User: The target is an HTH LytTR-type domain-containing protein from the Terrabacteria group.

Target sequence: MVRSLQVLPVHLDGEIRLLPLRDVLYCCAEGGRTRVVTAQGDHLSRWPLRLLAERLERARFFRAHRAYLVNLEHVRSIIPWTRNAYSLALDGRAEVPLSKHRVKPLRRSLGW

Starting binder: MSFVEELLQEMLEIAKGYGDSPVVIQALIAFRQVMLTDPDSPEGKERAKKIFEEFKEEIKKQQ

Backbone model:
């Protein structure tokens, strides 16, 4: 297995910090950049969410919503609010929207 | 049913008319966080009321 993608680079005050992928709960779009959320805090990536999603394609990340990319290893439950409104509960009390159009792909991936 | 649970039921009935609207889902997410922490305290009830009122205001903007 390729180990070169165990970390995610993020920018912090003039340095590029390498975050372990396993610590990332989710990423969300923020003004052309991406906020990377971990249990220990948030970090900002210069990469837009679309590019991060491409870079993390092979690393168990799932595009739950136009603005959200989630680490499937941290997903704990799927909350069906209504027929068309869902959210994903993650570790660390994090919770993100799941787009209606992404429900079927996620169901196939997780088997429910 | 508790005060907070009654508000959630009202939010859910309204939500059925809006599909997967990000505003709706984010409000439901915020509301669930209150239900998971201290829904019966005065502070929890106040937070729930605030989320509900903001939800209704945002819904009006989406006419």
């Amino acid at each position: 297995m390729v180990r070169s993608l165990q970390v995610l680079p993020v920018h912090l005050d003039g340095e590029i910090r390498l975050l372990p992928l396993r610590d990332v709960l989710y990423c969300c779009a923020e003004g052309g950049r991406t906020r990377v959320v971990t249990a220990q805090g948030d970090h900002l990536s210069r990469w837009p969410l679309r590019l991060l999603a491409e870079r993390l394609e092979r690393a168990r990340f799932f595009r739950a919503h136009r603005a959200y990319l989630v680490n499937l290893e941290h997903v704990r439950s799927i909350i069906p609010w209504t027929r068309n409104a869902y959210s994903l509960a993650l570790d660390g009390r994090a919770e993100v929207p799941l787009s209606k159009h992404r429900v079927k792909p996620l169901r196939r991936s997780l088997g429910w | 049913m508790s005060f907070v649970e009654e508000l959630l039921q009202e939010m859910l009935e309204i939500a059925k008319g809006y599909g997967d609207s990000p505003v709706v889902i984010q409000a439901l997410i915020a509301f669930r966080q209150v239900m998971l922490t201290d829904p019966d305290s005065p502070e929890g009830k106040e937070r729930a009321k605030k989320i509900f009122e903001e939800f209704k205001e945002e819904i009006k903007k989406q006419q």

Model: Every structure and binding outcome discussed here is computed, not measured.

User: What happens with L8I and L28V in the binder?

Model: Leu28 rests against the target's Trp81, which Leu8 only grazes. The pair is predicted to destabilize the complex greatly, leaving no reliable pose. Both new side chains are beta-branched, which may weaken their helices.

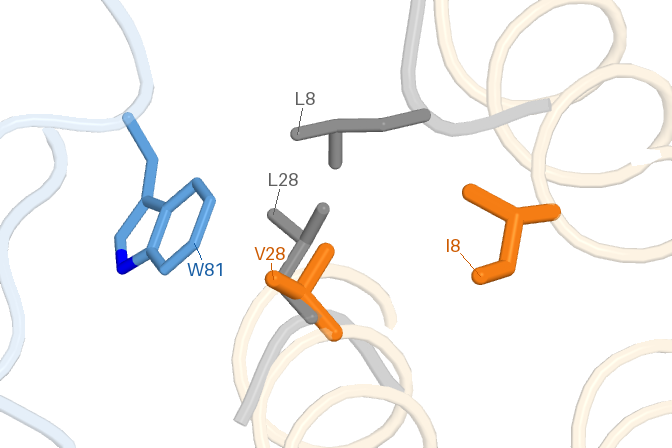
L8I and L28V near target Trp81, with old side chains gray, new ones orange and target residues blue. Throughout, dashed lines are the polar contacts of just the one model drawn; only those that persist from model to model count as bonds in the text.

User: What about L28F with R32L?

Model: Both original residues touch target Trp81, and Arg32 also meets target Ile79 and forms a salt bridge with Glu95. This design is a far poorer predicted binder, with no dependable placement. Leucine cannot keep the bridge, and phenylalanine may crowd Trp81.

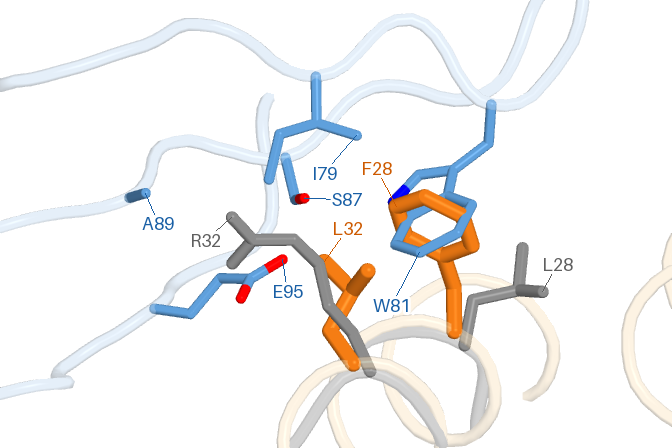
L28F and R32L overlaid on the earlier pose, near target Ile79, Trp81 and Glu95.

User: And L12P?

Model: Leu12, in the first helix, lies against target Trp81. Proline is predicted to be very harmful, and the binding mode becomes uncertain. Lacking a backbone amide hydrogen, it probably disrupts the helix.

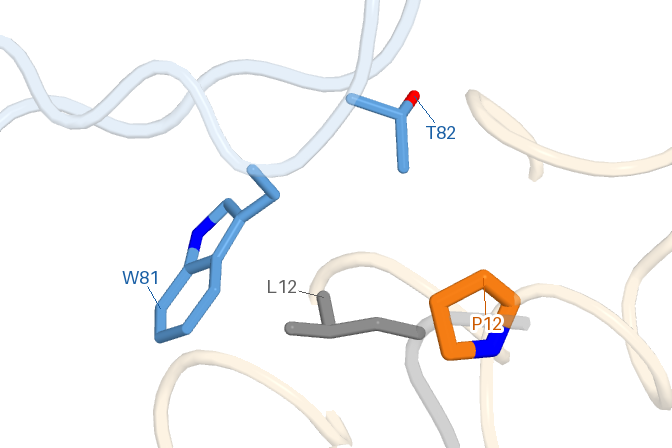
L12P overlaid on the earlier pose, beside target Trp81 and Thr82.

User: What does V23E do?

Model: Val23, in the second helix, has no lasting target contact. The substitution is predicted to stabilize the complex, making this design the current lead. Glu23 brushes target Arg66, and binder Pro22 settles against target His65. Attraction between opposite charges may explain the gain.

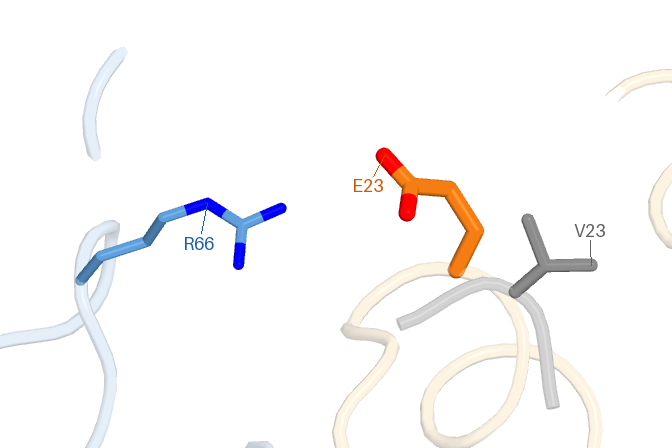
V23E beside target Arg66.

User: Suppose L36E and D38N are added?

Model: Neither Leu36, in the second helix, nor Asp38, in a loop, steadily touches the target. Together the substitutions are predicted to be helpful, and both join the current lead. They make no steady contact themselves, but binder Glu23 now forms a salt bridge with target Arg66, and binder Asp20 hydrogen-bonds to target His65, while binder Ile29 leaves target Pro97. The benefit seems indirect and cannot be assigned to either alone.

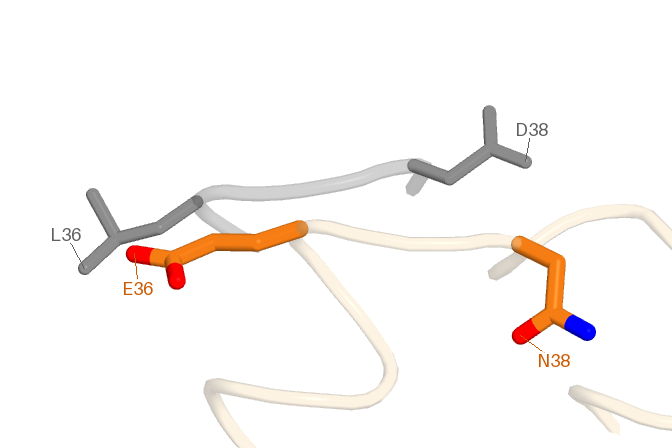
L36E and D38N, with no target residue close enough to draw.

User: How does I25M fare?

Model: Ile25, in the second helix, sits against target Ala85 and Pro97. Methionine is predicted to destabilize the complex strongly. It keeps those contacts, but binder Lys16 and Asp20 lose backbone hydrogen bonds to target Asn84, and Asp20 loses a bond to target His65. The longer side chain may displace its neighbors.

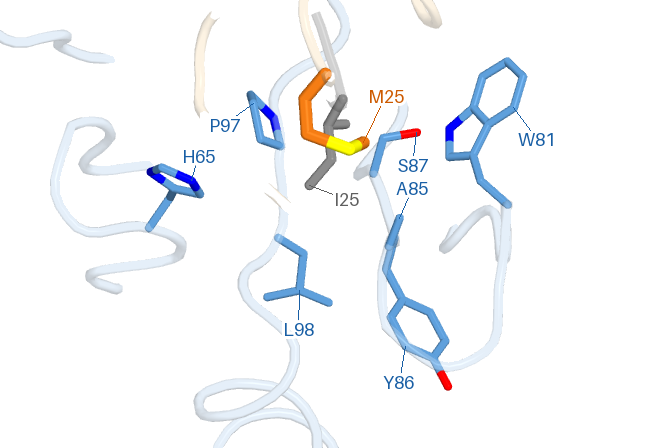
I25M among target His65, Ala85 and Pro97.

User: And I25M together with M11L?

Model: Met11 has no regular target partner, while Ile25 has Ala85 and Pro97. The result is a much poorer predicted binder. Leu11 stays off the target and Met25 keeps both partners. Despite new packing elsewhere, binder Lys16 and Asp20 again lose bonds to target Asn84 and His65, suggesting the same problem with methionine.

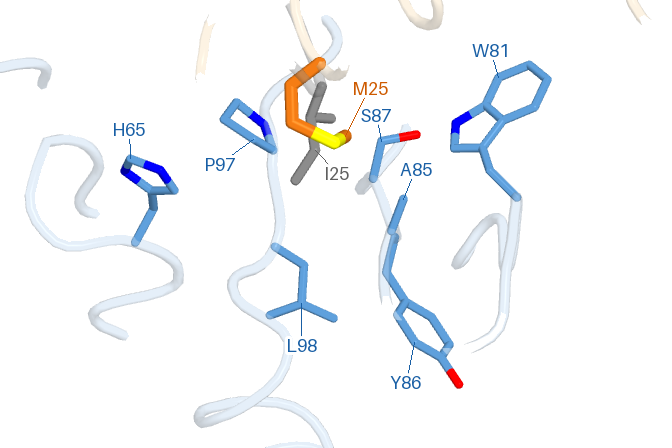
I25M in the design with M11L, near target Ala85 and Pro97.

User: What about Q26M?

Model: Gln26 hydrogen-bonds to target Tyr68 and leans on Pro97. The change is predicted to be very harmful. Methionine touches both but loses the hydrogen bond, and binder Asp20 trades its bonds to target His65 and Asn84 for one to His101. A polar tip probably matters here.

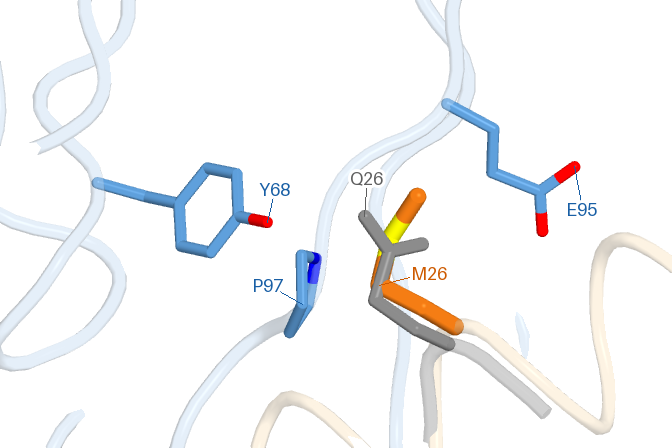
Q26M beside target Tyr68 and Pro97.

User: What follows from E23W with L28Y?

Model: Glu23 pairs with target Arg66, and Leu28 with target Trp81. These substitutions are predicted to destabilize the complex severely, and no trustworthy pose emerges. Lost charge pairing, excess aromatic bulk or both could be responsible.

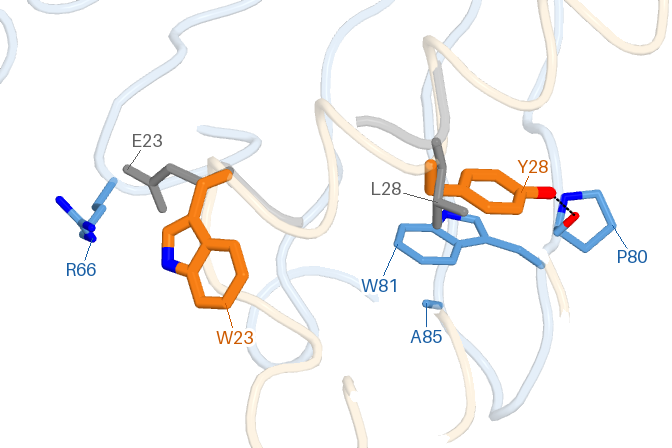
E23W and L28Y with target Arg66 and Trp81.

User: And A15Y with I25D?

Model: Ala15 skims target Thr82 and Asn84, while Ile25 covers target Ala85 and Pro97. This is a far poorer predicted binder. Tyr15 grazes Ala85, Asp25 exchanges Ala85 for a hydrogen bond to target His65, and binder Lys16 loses its hold on Thr82 and Asn84. Placing a charge on a nonpolar patch is plausibly costly, though the tyrosine may contribute.

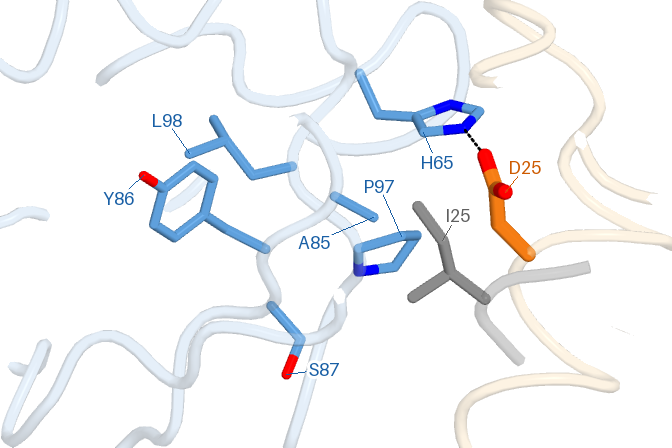
I25D near target His65, Ala85 and Pro97.

User: How about Q26F with I29N?

Model: Gln26 contacts target Tyr68 and Pro97, and Ile29 lies across target Ser87, Glu95 and Val96. The combination is predicted to be highly harmful, with no credible docking. It removes both a hydrogen-bonding group and a hydrophobic one, and either could matter.

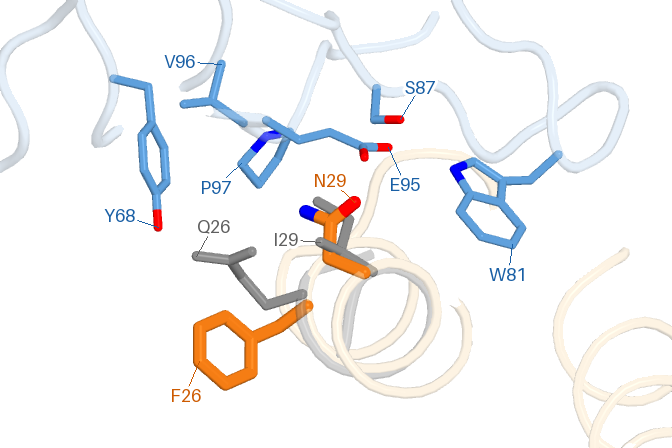
Q26F and I29N overlaid on the earlier pose, near target Tyr68, Glu95 and Pro97.

User: What do K16D and P22A do?

Model: Lys16, in the first helix, touches target Thr82 and bonds through its backbone to Asn84. Pro22 meets target His65, Arg66, Tyr68 and Pro97. This design is a better predicted binder and becomes the current lead. Asp16 hydrogen-bonds to target Thr82 and Asn84 and to the backbone of Arg83 and Asn84. Ala22 keeps only Pro97, and binder Asp20 loses some contacts. A short carboxylate seems well suited to this target loop, although neither substitution is tested alone.

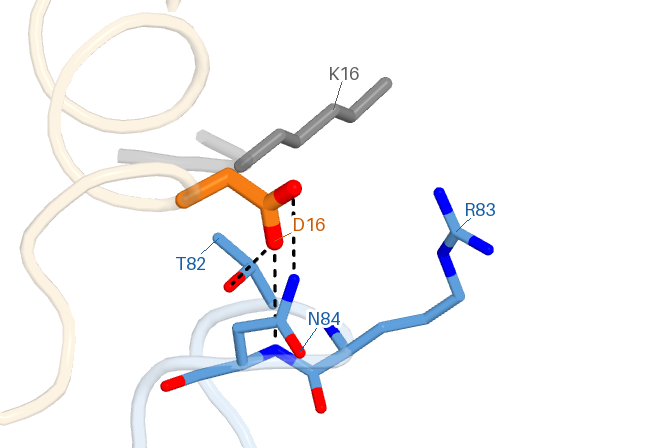
K16D beside target Thr82, Arg83 and Asn84.

User: What about D16Y with R32Y?

Model: Asp16 holds that loop, while Arg32 engages target Trp81 and Glu95. The tyrosines are predicted to destabilize the complex greatly, leaving its arrangement unresolved. Bulky neutral rings probably replace neither the close hydrogen bonds nor the salt bridge.

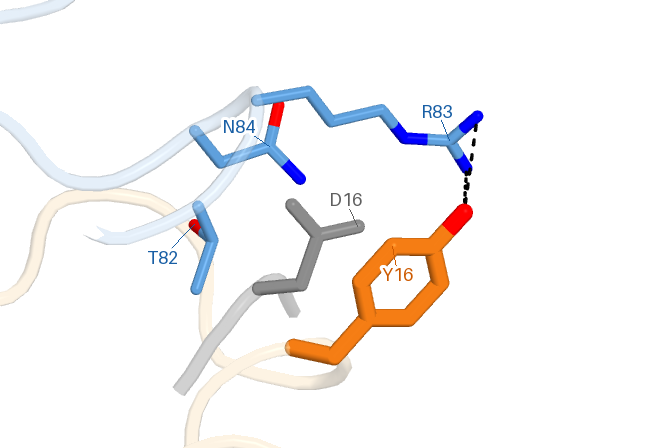
D16Y near target Thr82, Arg83 and Asn84.

User: And I25M with R32K?

Model: Ile25 touches target Ala85 and Pro97, and Arg32 touches target Trp81 and Glu95. This is a poorer predicted binder. Lys32 preserves the packing and salt bridge, and Met25 additionally reaches target Trp81 and Tyr86, but binder Asp16 loses its backbone bond to target Asn84. Methionine may again be shifting the fit.

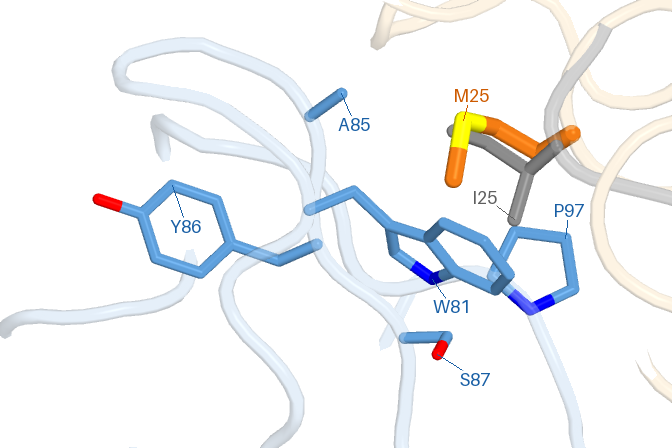
I25M among target Trp81, Ala85, Tyr86 and Pro97.

User: How does I29Y fare?

Model: In the current lead, Ile29 rests on target Glu95. Tyrosine is predicted to be very harmful. It adds contacts with target Ile79 and Trp81, but binder Arg32 loses its bridge to Glu95, and binder Asp16 its backbone bond to target Asn84. The ring seems to gain packing at the expense of polar interactions.

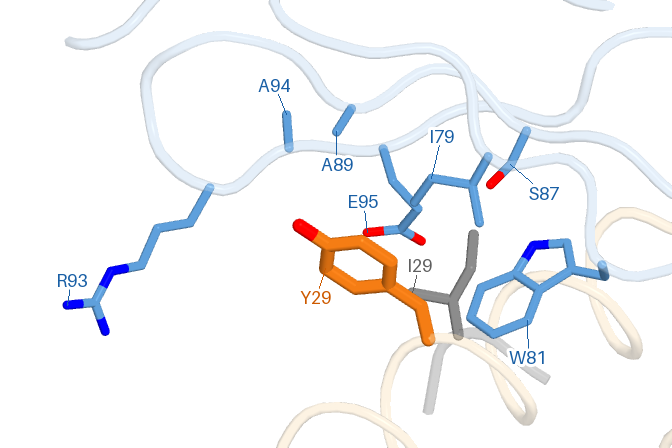
I29Y near target Ile79, Trp81 and Glu95.

User: What about L8M with I25V?

Model: Leu8 now lacks a steady target contact, and Ile25 spans target Ala85 and Pro97. The pair is predicted to be harmless but no real improvement, so the current lead stays. Met8 brushes target Trp81, and Val25 keeps only Pro97. A smaller branched hydrophobic residue appears tolerable at 25, at least in this pairing.

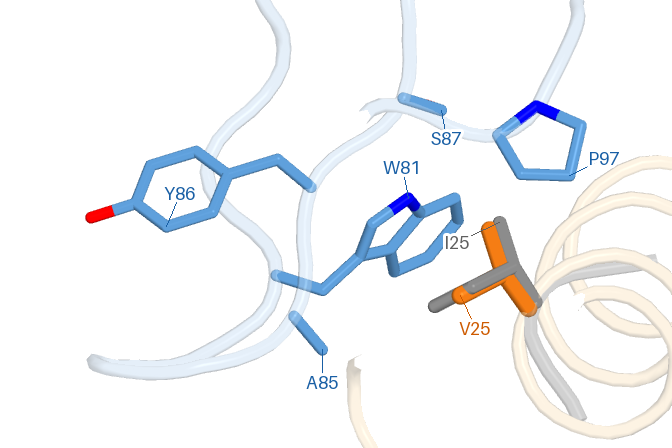
I25V near target Ala85 and Pro97.

User: And L8V?

Model: Leu8 has no persistent partner on the target. Valine is predicted to destabilize the complex strongly. It has no partner either, so contacts do not explain this. Beta-branching might disturb the binder's helix or core, consistent with the designs carrying isoleucine and methionine here.

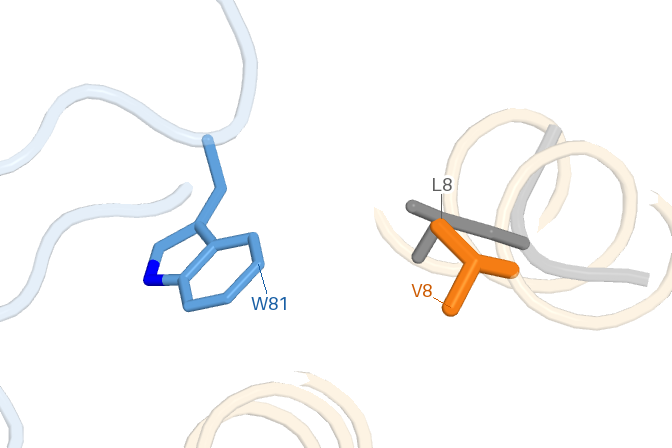
L8V with target Trp81.

User: What happens with D16N and R32Q?

Model: Asp16 bonds to target Thr82, Arg83 and Asn84, and Arg32 bridges to target Glu95. This design is a much poorer predicted binder. Asn16 keeps most contacts but loses the Arg83 backbone, while Gln32 still touches target Trp81 but forms no bridge. One or both charges probably matter.

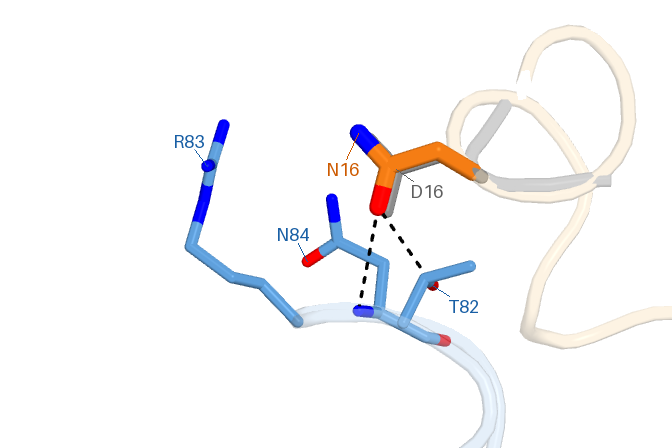
D16N beside target Thr82, Arg83 and Asn84.

User: And D16E with I25T?

Model: Asp16 grips the same loop, and Ile25 lies on target Ala85 and Pro97. The substitutions are predicted to be very harmful. Glu16 trades the hydrogen-bond network for a salt bridge with target Arg83, and Thr25 retains only Pro97. Glutamate may be too long, or threonine too polar where the similarly sized valine is tolerated.

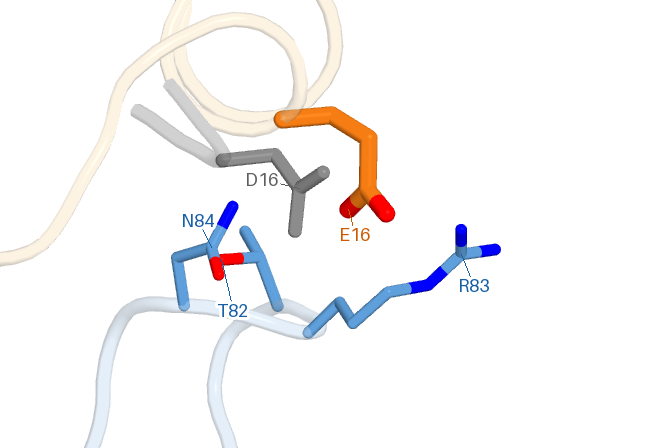
D16E near target Thr82, Arg83 and Asn84.

User: Which design is best overall?

Model: The current lead, carrying K16D, P22A, V23E, L36E and D38N, is a far better predicted binder than the start, with a confidently modelled interface.

Its sequence: MSFVEELLQEMLEIADGYGDSAEVIQALIAFRQVMETNPDSPEGKERAKKIFEEFKEEIKKQQ

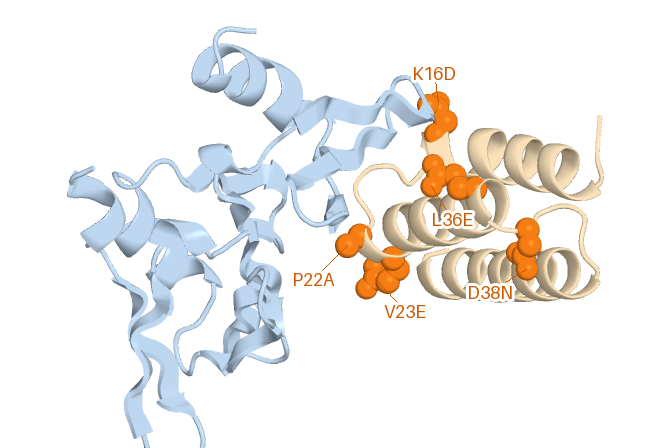
The whole final complex, with the target pale blue, the binder pale orange and side chains that differ from the start as orange spheres.

User: What does this target want from a binder?

Model: The predictions favor moderately sized aliphatic side chains at the center: binder Leu12 and Leu28 on target Trp81, binder Ile25 on target Ala85 and Pro97, and binder Ile29 against target Glu95.

Around them, they favor well-placed polar groups: aspartate at 16 for the target's Thr82 to Asn84 stretch, glutamine at 26 for target Tyr68, and a positive charge at 32 for Glu95. The backbone of binder Asp20 bonds to target His65 and Arg66, and glutamate is preferred to valine at nearby 23.

They disfavor proline at 12, valine at 8, methionine at 25 or 26, and tyrosine at 29. Less directly, paired substitutions argue against polar residues at 25, aromatics at 28, and removing the charges at 16 and 32. Extra packing is not expected to help when it displaces existing hydrogen bonds or salt bridges.